# Substitutions in a minibinder against Sm D3

A proline on the N-terminal helix of the target, small nuclear ribonucleoprotein Sm D3 from Stramenopiles, marks a hydrophobic patch beside an open β-strand edge. The starting design, a 71-residue minibinder, covers this proline with leucine and phenylalanine side chains and pairs its first strand with that edge. Its first helix lies across the target's sheet, and its second meets the target's helices. All structures and effects on binding described here come from computation, not experiment.

Target sequence: TVGVPISLLHEGEGRTVTVELKNGEVYRGHLAESEDSMNCQLSDVVLTQRDGQKAKLELVYVRGSQIKLVILPDILKNSPLLGKV

Starting binder sequence: EKIELSKEQLKKYSRLFKYVGEDENGLSIALEILDENRFLLAIKRGKKIELYLANSDEEFYEILKEAKKQQ

Modelled complex:
């Protein structure tokens, strides 16, 4: 479904985003691509595991069904969805 | 609708927003999907974090629109 939350995710493409999964892992990286199902391809990722251990990954594909929370930095100033109004 | 942050939620969102690494005056959004039709939005404006519950895409859009107006 392509609703407003999905459209906002697409506007995050090209930005550094932070994704927390339902299992408690946190992925921070460049949002290279996002799909309408919220599946995301992140690059240059720092994974923070539940115990606080960090791993670096070049490319990660994250399934949207596993995403609990997404943090989008200062995207609304230039958002075509909101800026045109 | 706007929800009062508990102290634990405030610590959580403050820590999560630090991962963005910004002290900017812009808006940062943490989107949490509760289920198919319910979304929790934590909106950081400068130093302040407000929490909202949206029960539909329309409510989600209205919350974002209002947050942009206050910027």
């Amino acid at each position: 479904t392509v609703g407003v939350p999905i459209s906002l995710l697409h506007e995050g493409e090209g930005r550094t985003v932070t994704v927390e999964l339902k299992n408690g892992e946190v992925y921070r990286g460049h949002l290279a691509e996002s799909e309408d199902s919220m599946n995301c391809q992140l690059s240059d990722v720092v994974l923070t595991q539940r115990d606080g251990q960090k791993a670096k990954l070049e490319l990660v594909y994250v399934r949207g069904s596993q995403i609990k929370l997404v943090i989008l930095p200062d995207i609304l100033k230039n958002s075509p969805l909101l800026g045109k109004v | 609708e706007k929800i009062e942050l508990s102290k634990e939620q405030l610590k959580k969102y403050s820590r999560l927003f630090k991962y963005v690494g910004e002290d900017e005056n812009g808006l940062s959004i943490a989107l949490e999907i509760l289920d198919e039709n319910r979304f929790l939005l934590a909106i950081k404006r400068g130093k302040k974090i407000e929490l909202y519950l949206a029960n539909s895409d329309e409510e989600f859009y209205e919350i974002l629109k209002e947050a942009k107006k206050q910027q």

Each mutant is made from the current lead, the best design up to that point, and compared with it. Substitutions are always in the binder.

1. Mutant: L16F; predicted classification: affinity-neutral. In the binder's first helix, L16 rests against target L69 and I71. Phenylalanine keeps I71 and reaches target E20 and V26, while binder Y13 takes over the contact with L69. The larger side chain seems to redistribute the packing across the sheet without improving it, and the starting design remains the lead.

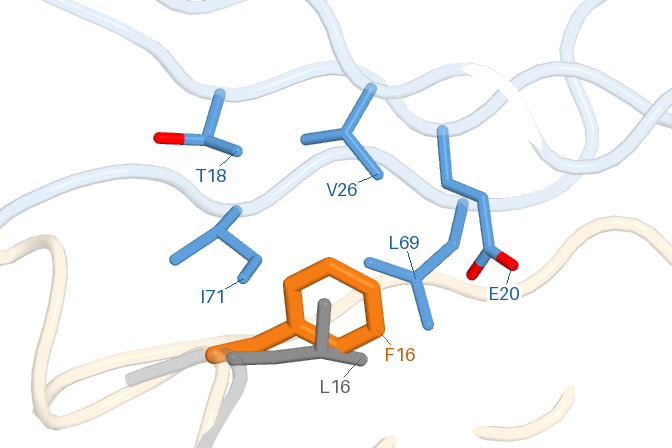
L16F beside target T18, E20, V26, L69 and I71, with the old side chain in gray, the new one in orange and target residues in blue. Dashes in these pictures mark polar contacts in a single prediction; the discussion ignores those that don't recur across predictions.

2. In this model, F60Y appears to leave the binder worse at binding the target. F60, in the second helix, sits against target V4, P5 and L8, whereas the tyrosine mutant cannot be placed reliably on the target. The added hydroxyl would plausibly be buried in this nonpolar patch without a hydrogen-bond partner. F60 stays.

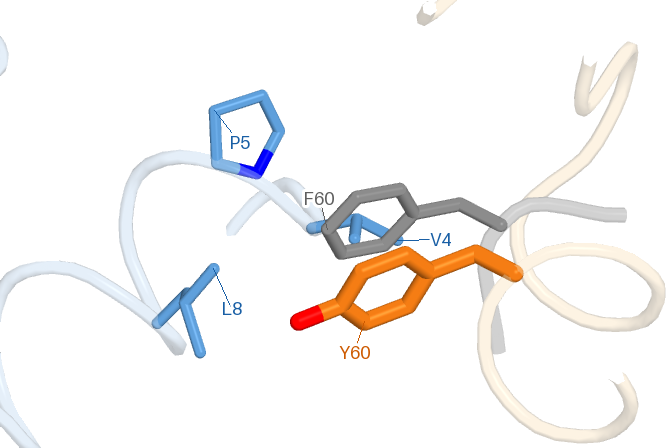
F60Y with target V4, P5 and L8.

3. The predicted interaction between the target and the I29W variant suffers. I29 belongs to the binder's first strand, where it forms a backbone hydrogen bond with target L72 and leans on target L76. With tryptophan, no dependable bound arrangement emerges. The indole may be too bulky beside the paired strands, and the substitution is dropped.

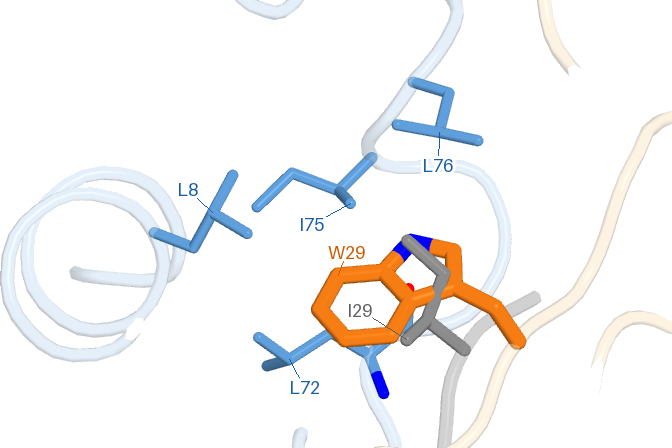
I29W with target L8, L72, I75 and L76.

4. The V20A variant shows much better predicted binding. Valine in the first helix touches target I71 and P73, and its backbone hydrogen-bonds to target R28. Alanine keeps I71 and the R28 bond but exchanges P73 for target T18. Binder Y19 gains contact with R28 and a hydrogen bond to target T48, and binder D57 reaches target G3, although binder E32 leaves target L69. The smaller side chain probably lets the helix settle more snugly on the sheet. This mutant becomes the current lead.

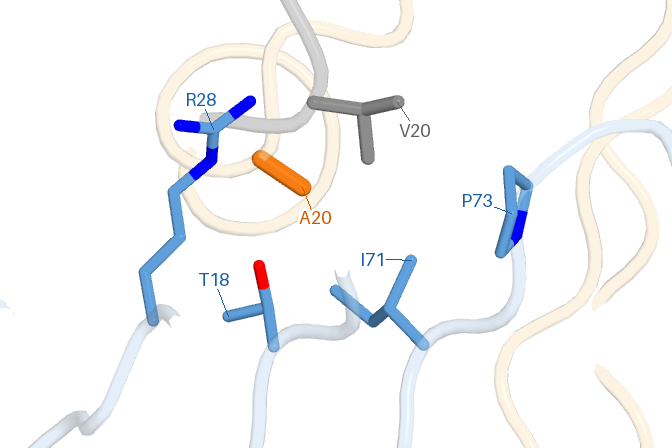
V20A with target T18, R28, I71 and P73.

5. Relative to the current lead, Y19I is predicted to bind better. Tyrosine spreads over target T18, V26, R28 and T48 and hydrogen-bonds to T48, while isoleucine lies against only V26 and T48. A compact, branched side chain may suit these small neighbors, but the reduced contacts do not by themselves explain the gain. Y19I is carried forward with V20A.

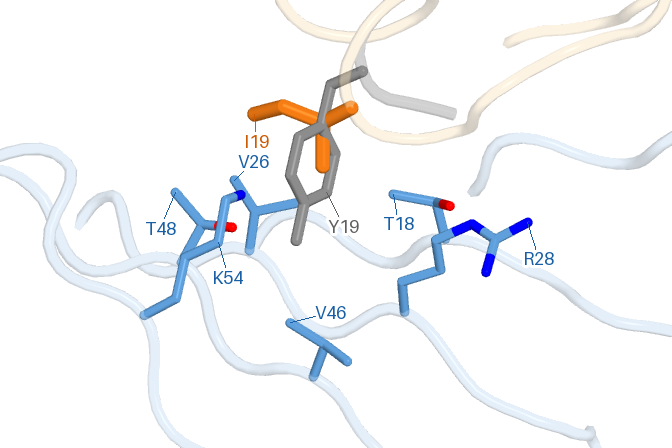
Y19I with target T18, V26, R28, V46, T48 and K54.

6. Mutant: E22Q; predicted classification: affinity-neutral. E22 lies in the loop after the first helix and only grazes target I71, P73 and D74. Glutamine makes no lasting contact with the target. Binder L16 picks up target V26 and binder K68 bonds to the backbone of target G83, without net benefit. The charge at position 22 seems to matter little, and the lead is unchanged.

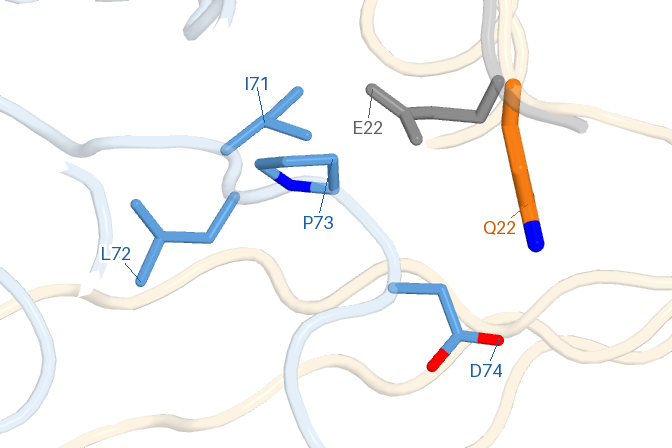
E22Q with target I71, L72, P73 and D74.

7. In this model, I29F together with A30V appears to leave the binder far worse at binding the target. In the lead, I29 pairs with target L72 and touches target L76, while A30 just brushes target L69, V70 and I71. The double mutant has no trustworthy placement on the target. Extra bulk on both faces of the strand may obstruct pairing, though this mutant cannot separate the two substitutions. Neither is kept.

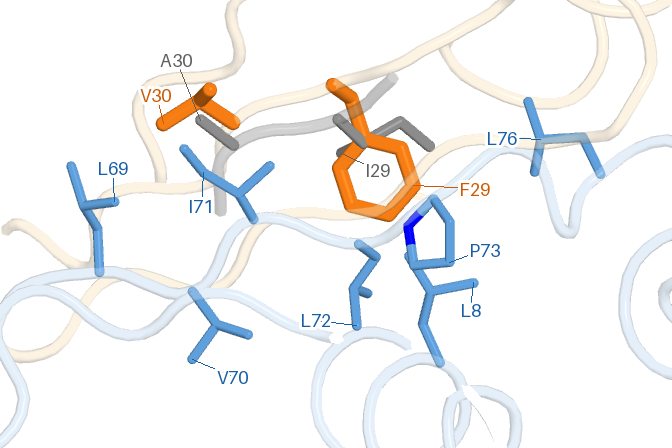
I29F and A30V laid onto the earlier design's pose, with target L8, L69, V70, I71, L72, P73 and L76.

8. The modelled interaction between the target and the Y61W variant suffers. From the second helix, Y61 meets target V4, L81 and L82. Tryptophan keeps these and adds target L8, and some packing is gained elsewhere. However, binder D57 loses target G3 and its hydrogen bond to the V4 backbone, and binder F60 loses target P5. The larger ring may lever the start of this helix away from the target. Y61 is retained.

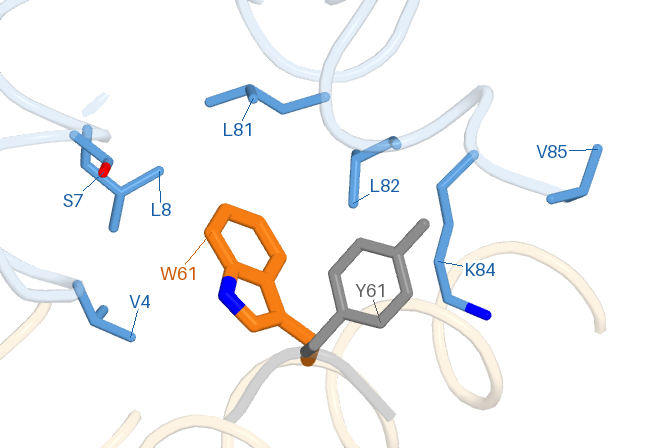
Y61W with target V4, S7, L8, L81, L82, K84 and V85.

9. The Y61L variant shows essentially unchanged predicted binding. Leucine holds target V4 and L81 but gives up L82, and binder L64 loses target L8. A medium-sized hydrophobic side chain apparently serves about as well as tyrosine here, with no need for the ring or hydroxyl. The lead stays as it is.

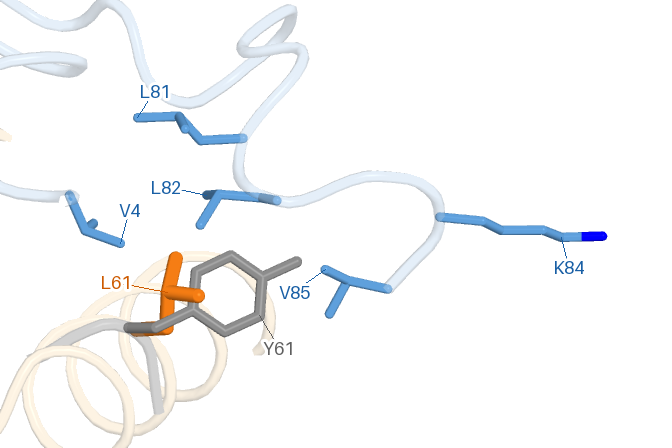
Y61L with target V4, L81, L82, K84 and V85.

10. Relative to the current lead, Y13W is expected to bind worse. Y13, in the first helix, is only just within reach of target L69, and tryptophan makes fuller contact with that leucine. The contacts offer no explanation for the loss, but the result shows that added hydrophobic contact need not help. Y13 stays.

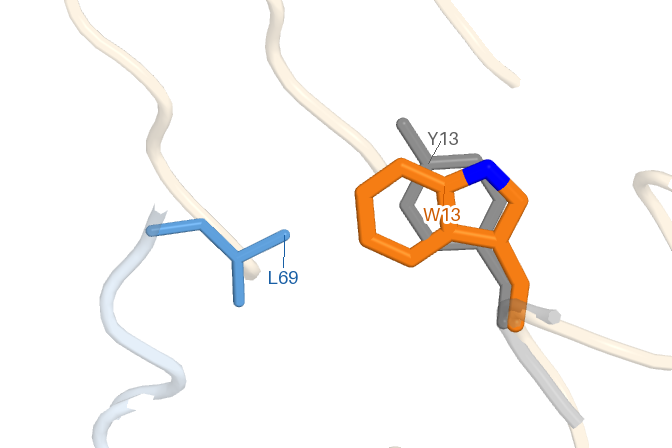
Y13W with target L69.

11. Mutant: K12M with L31P; predicted classification: strongly affinity-reducing. Methionine removes the positive charge of binder K12 from the vicinity of target K68 but makes little contact itself. L31 touches target P5 and shares a backbone hydrogen bond with target V70. Proline contacts target P5, L8 and L72, but the V70 bond disappears, as does a bond from the binder L27 backbone to target D74. Proline has no amide hydrogen, so broken strand pairing is the likely cause, although it is not tested alone. Both substitutions are discarded.

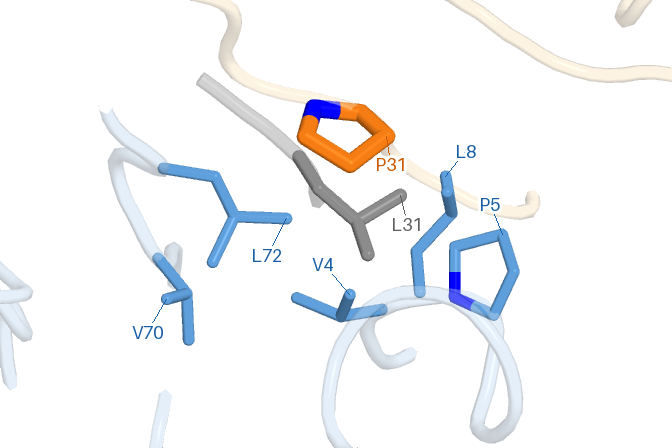
L31P with target V4, P5, L8, V70 and L72.

12. In this model, A30V alone appears to leave the binder far worse at binding the target. Where alanine skims target L69, V70 and I71, valine presses on L69 and I71. The strand gains other contacts, but the first helix rearranges: binder I19 loses target V26 and T48, and binder L16 trades target E20 for I71. Valine may act as a wedge that displaces this helix, and it could be enough to account for mutant 7. A30 is retained.

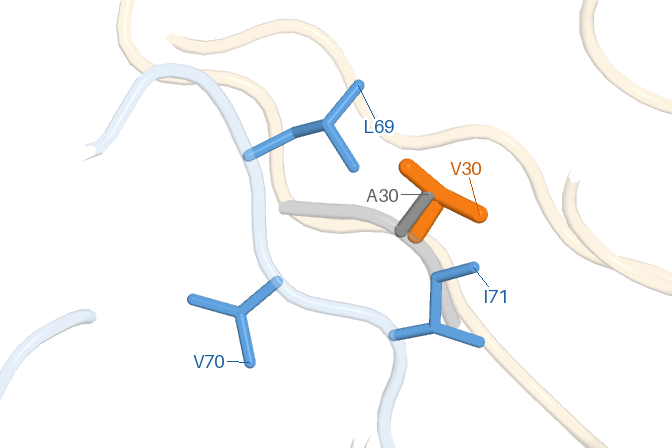
A30V with target L69, V70 and I71.

13. The computed interaction between the target and the I29Y variant suffers badly. Tyrosine preserves the backbone bond with target L72 and the contact with L76, and adds target I75. Nearby, however, binder L27 loses its hydrogen bonding to target D74, and farther away binder D57 loses target G3. Every mutant with an aromatic residue at position 29 fares poorly, which suggests that a ring crowds this end of the strand pair. I29 stays.

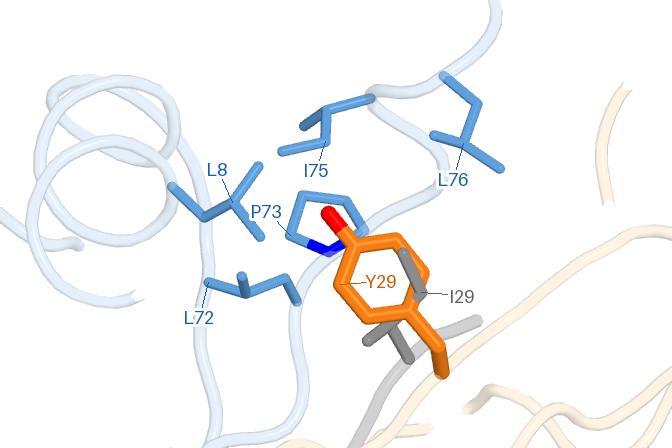
I29Y with target L8, L72, P73, I75 and L76.

14. The F60N variant shows much poorer predicted binding. Phenylalanine covers target V4, P5 and L8, while asparagine reaches only V4. Contacts shift elsewhere too, with binder I19 losing target V26 and T48. Taken with F60Y, this suggests that the patch around P5 needs a large, wholly nonpolar partner. The lead keeps F60.

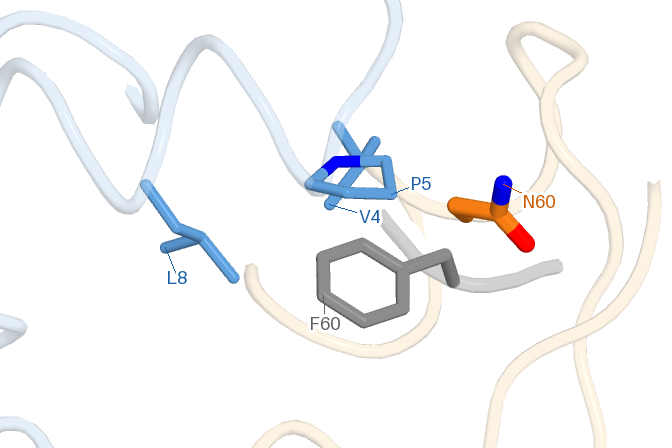
F60N with target V4, P5 and L8.

15. Relative to the current lead, F39W is predicted to bind better. F39 projects from the binder's second strand onto target P5, and tryptophan spans both P5 and target M38. Among the surrounding adjustments, binder L31 moves from P5 to target L8, which binder F60 releases. There seems to be room here for an indole to extend the hydrophobic cover. F39W joins V20A and Y19I in the lead.

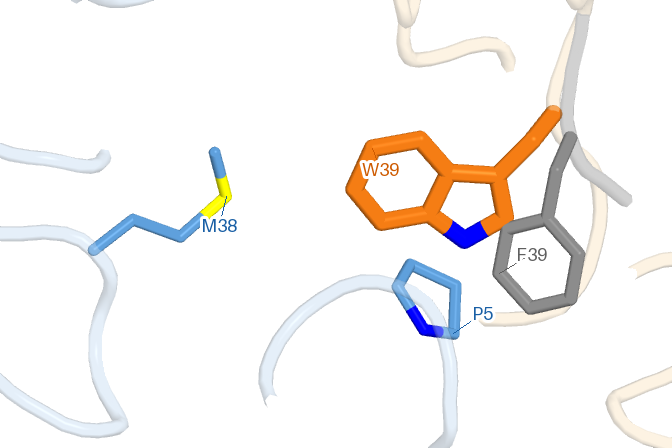
F39W with target P5 and M38.

16. Mutant: E1G with I33K; predicted classification: affinity-enhancing. Position 1 has no persistent target contact before or after. I33 lies against target M38 and I67 and pairs with the backbone of target K68, whereas lysine keeps only a glancing contact with K68. Meanwhile, binder E32 forms a salt bridge with target K68 and binder W39 reaches target I6. These indirect gains may outweigh the losses, but neither substitution can be credited alone. Both are carried forward.

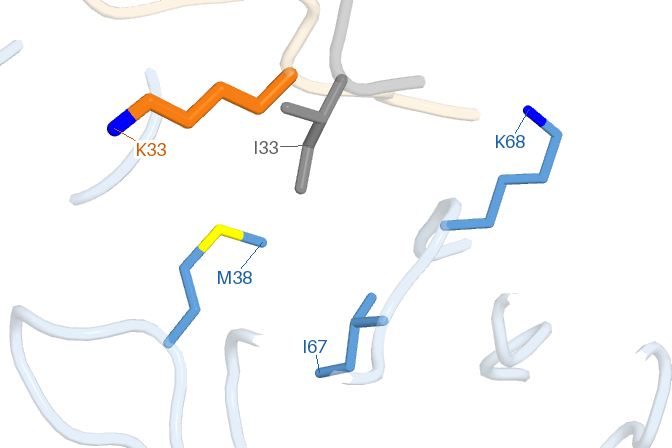
I33K with target M38, I67 and K68.

17. In this model, A67L appears to leave the binder no better or worse at binding the target. Near the end of the second helix, alanine and leucine alike make only marginal contact with target L76. Binder L31 regains target L8, while binder K68 loses L76. The longer side chain seems to find little new surface to cover, and it is not adopted.

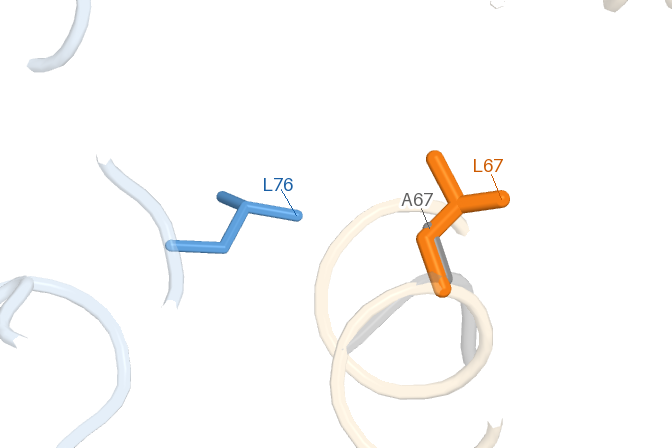
A67L with target L76.

18. The predicted interaction between the target and the variant carrying K12H and D57I suffers severely. Histidine replaces the like-charge encounter with target K68 by a hydrogen bond to target E20. D57 contacts target G3 and V4 and hydrogen-bonds to the V4 backbone, while isoleucine touches only target P5. The salt bridge of binder E32 also goes, and binder W39 loses target I6 and M38. Aspartate suits the exposed amides at the start of a helix, so losing that cap is a plausible cause, though K12H may contribute. Neither is kept.

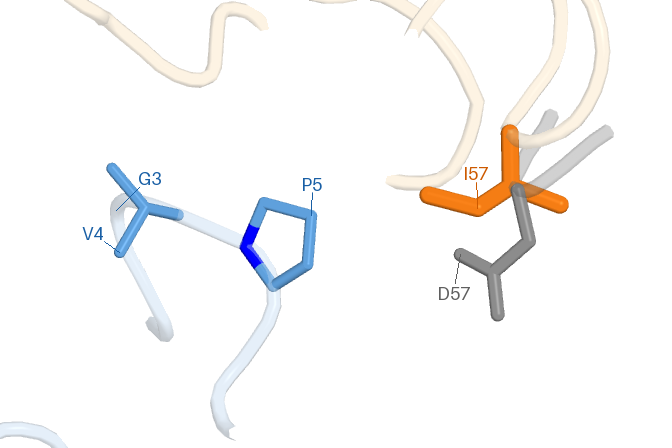
D57I with target G3, V4 and P5.

19. The F17W variant shows about the same predicted binding as the current lead. Either ring reaches from the first helix to target I71, and binder S28 gains a hydrogen bond to the backbone of target L72 with no evident benefit. The position appears to tolerate a larger aromatic group without making use of it. F17 stays.

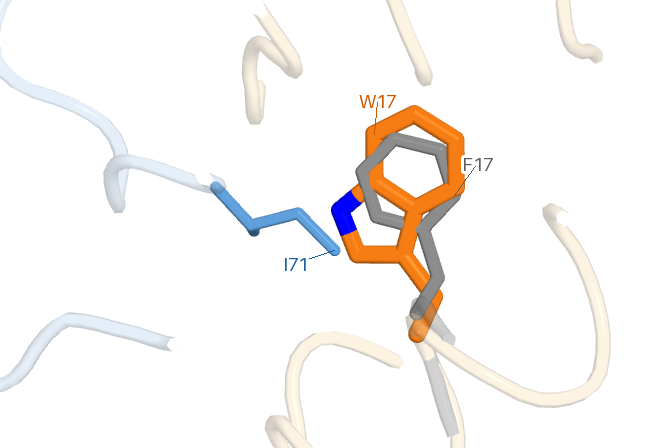
F17W with target I71.

The best design overall is mutant 16, which carries E1G, Y19I, V20A, I33K and F39W. It is predicted to bind far better than the starting design, and its interface is modelled with confidence.

Final binder sequence: GKIELSKEQLKKYSRLFKIAGEDENGLSIALEKLDENRWLLAIKRGKKIELYLANSDEEFYEILKEAKKQQ

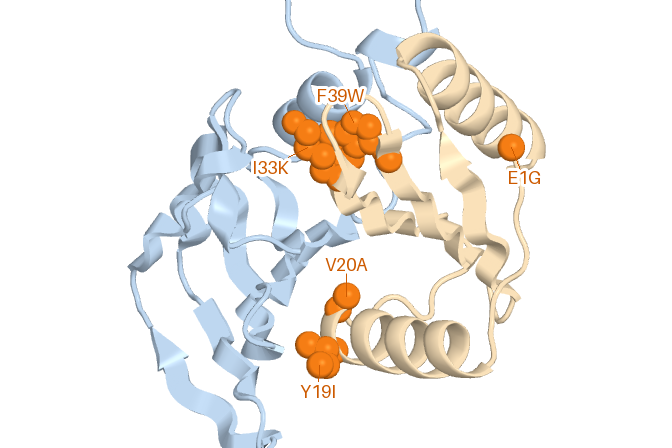
The final complex, with the target in pale blue, the binder in pale orange and side chains that differ from the start as orange spheres.

Against this target, the predictions favor a binder whose backbone at L27, I29 and L31 pairs with target D74, L72 and V70. Around target V4, P5, L8 and M38 they favor large hydrophobic groups, namely phenylalanine at binder position 60 and tryptophan at 39, with tyrosine or leucine at 61. Against the target's sheet they favor compact side chains: alanine at 20 and 30, and isoleucine at 19. The best design also has D57 bonded to the backbone of target V4 and E32 paired with target K68, though neither contact is tested in isolation.

The substitutions tried at binder positions 16, 17, 22 and 67 make little computed difference. The predictions argue against aromatic rings at 29, valine at 20 or 30, polar groups at 60, tryptophan at 13 or 61 and, on the evidence of a double mutant, proline within the pairing strand.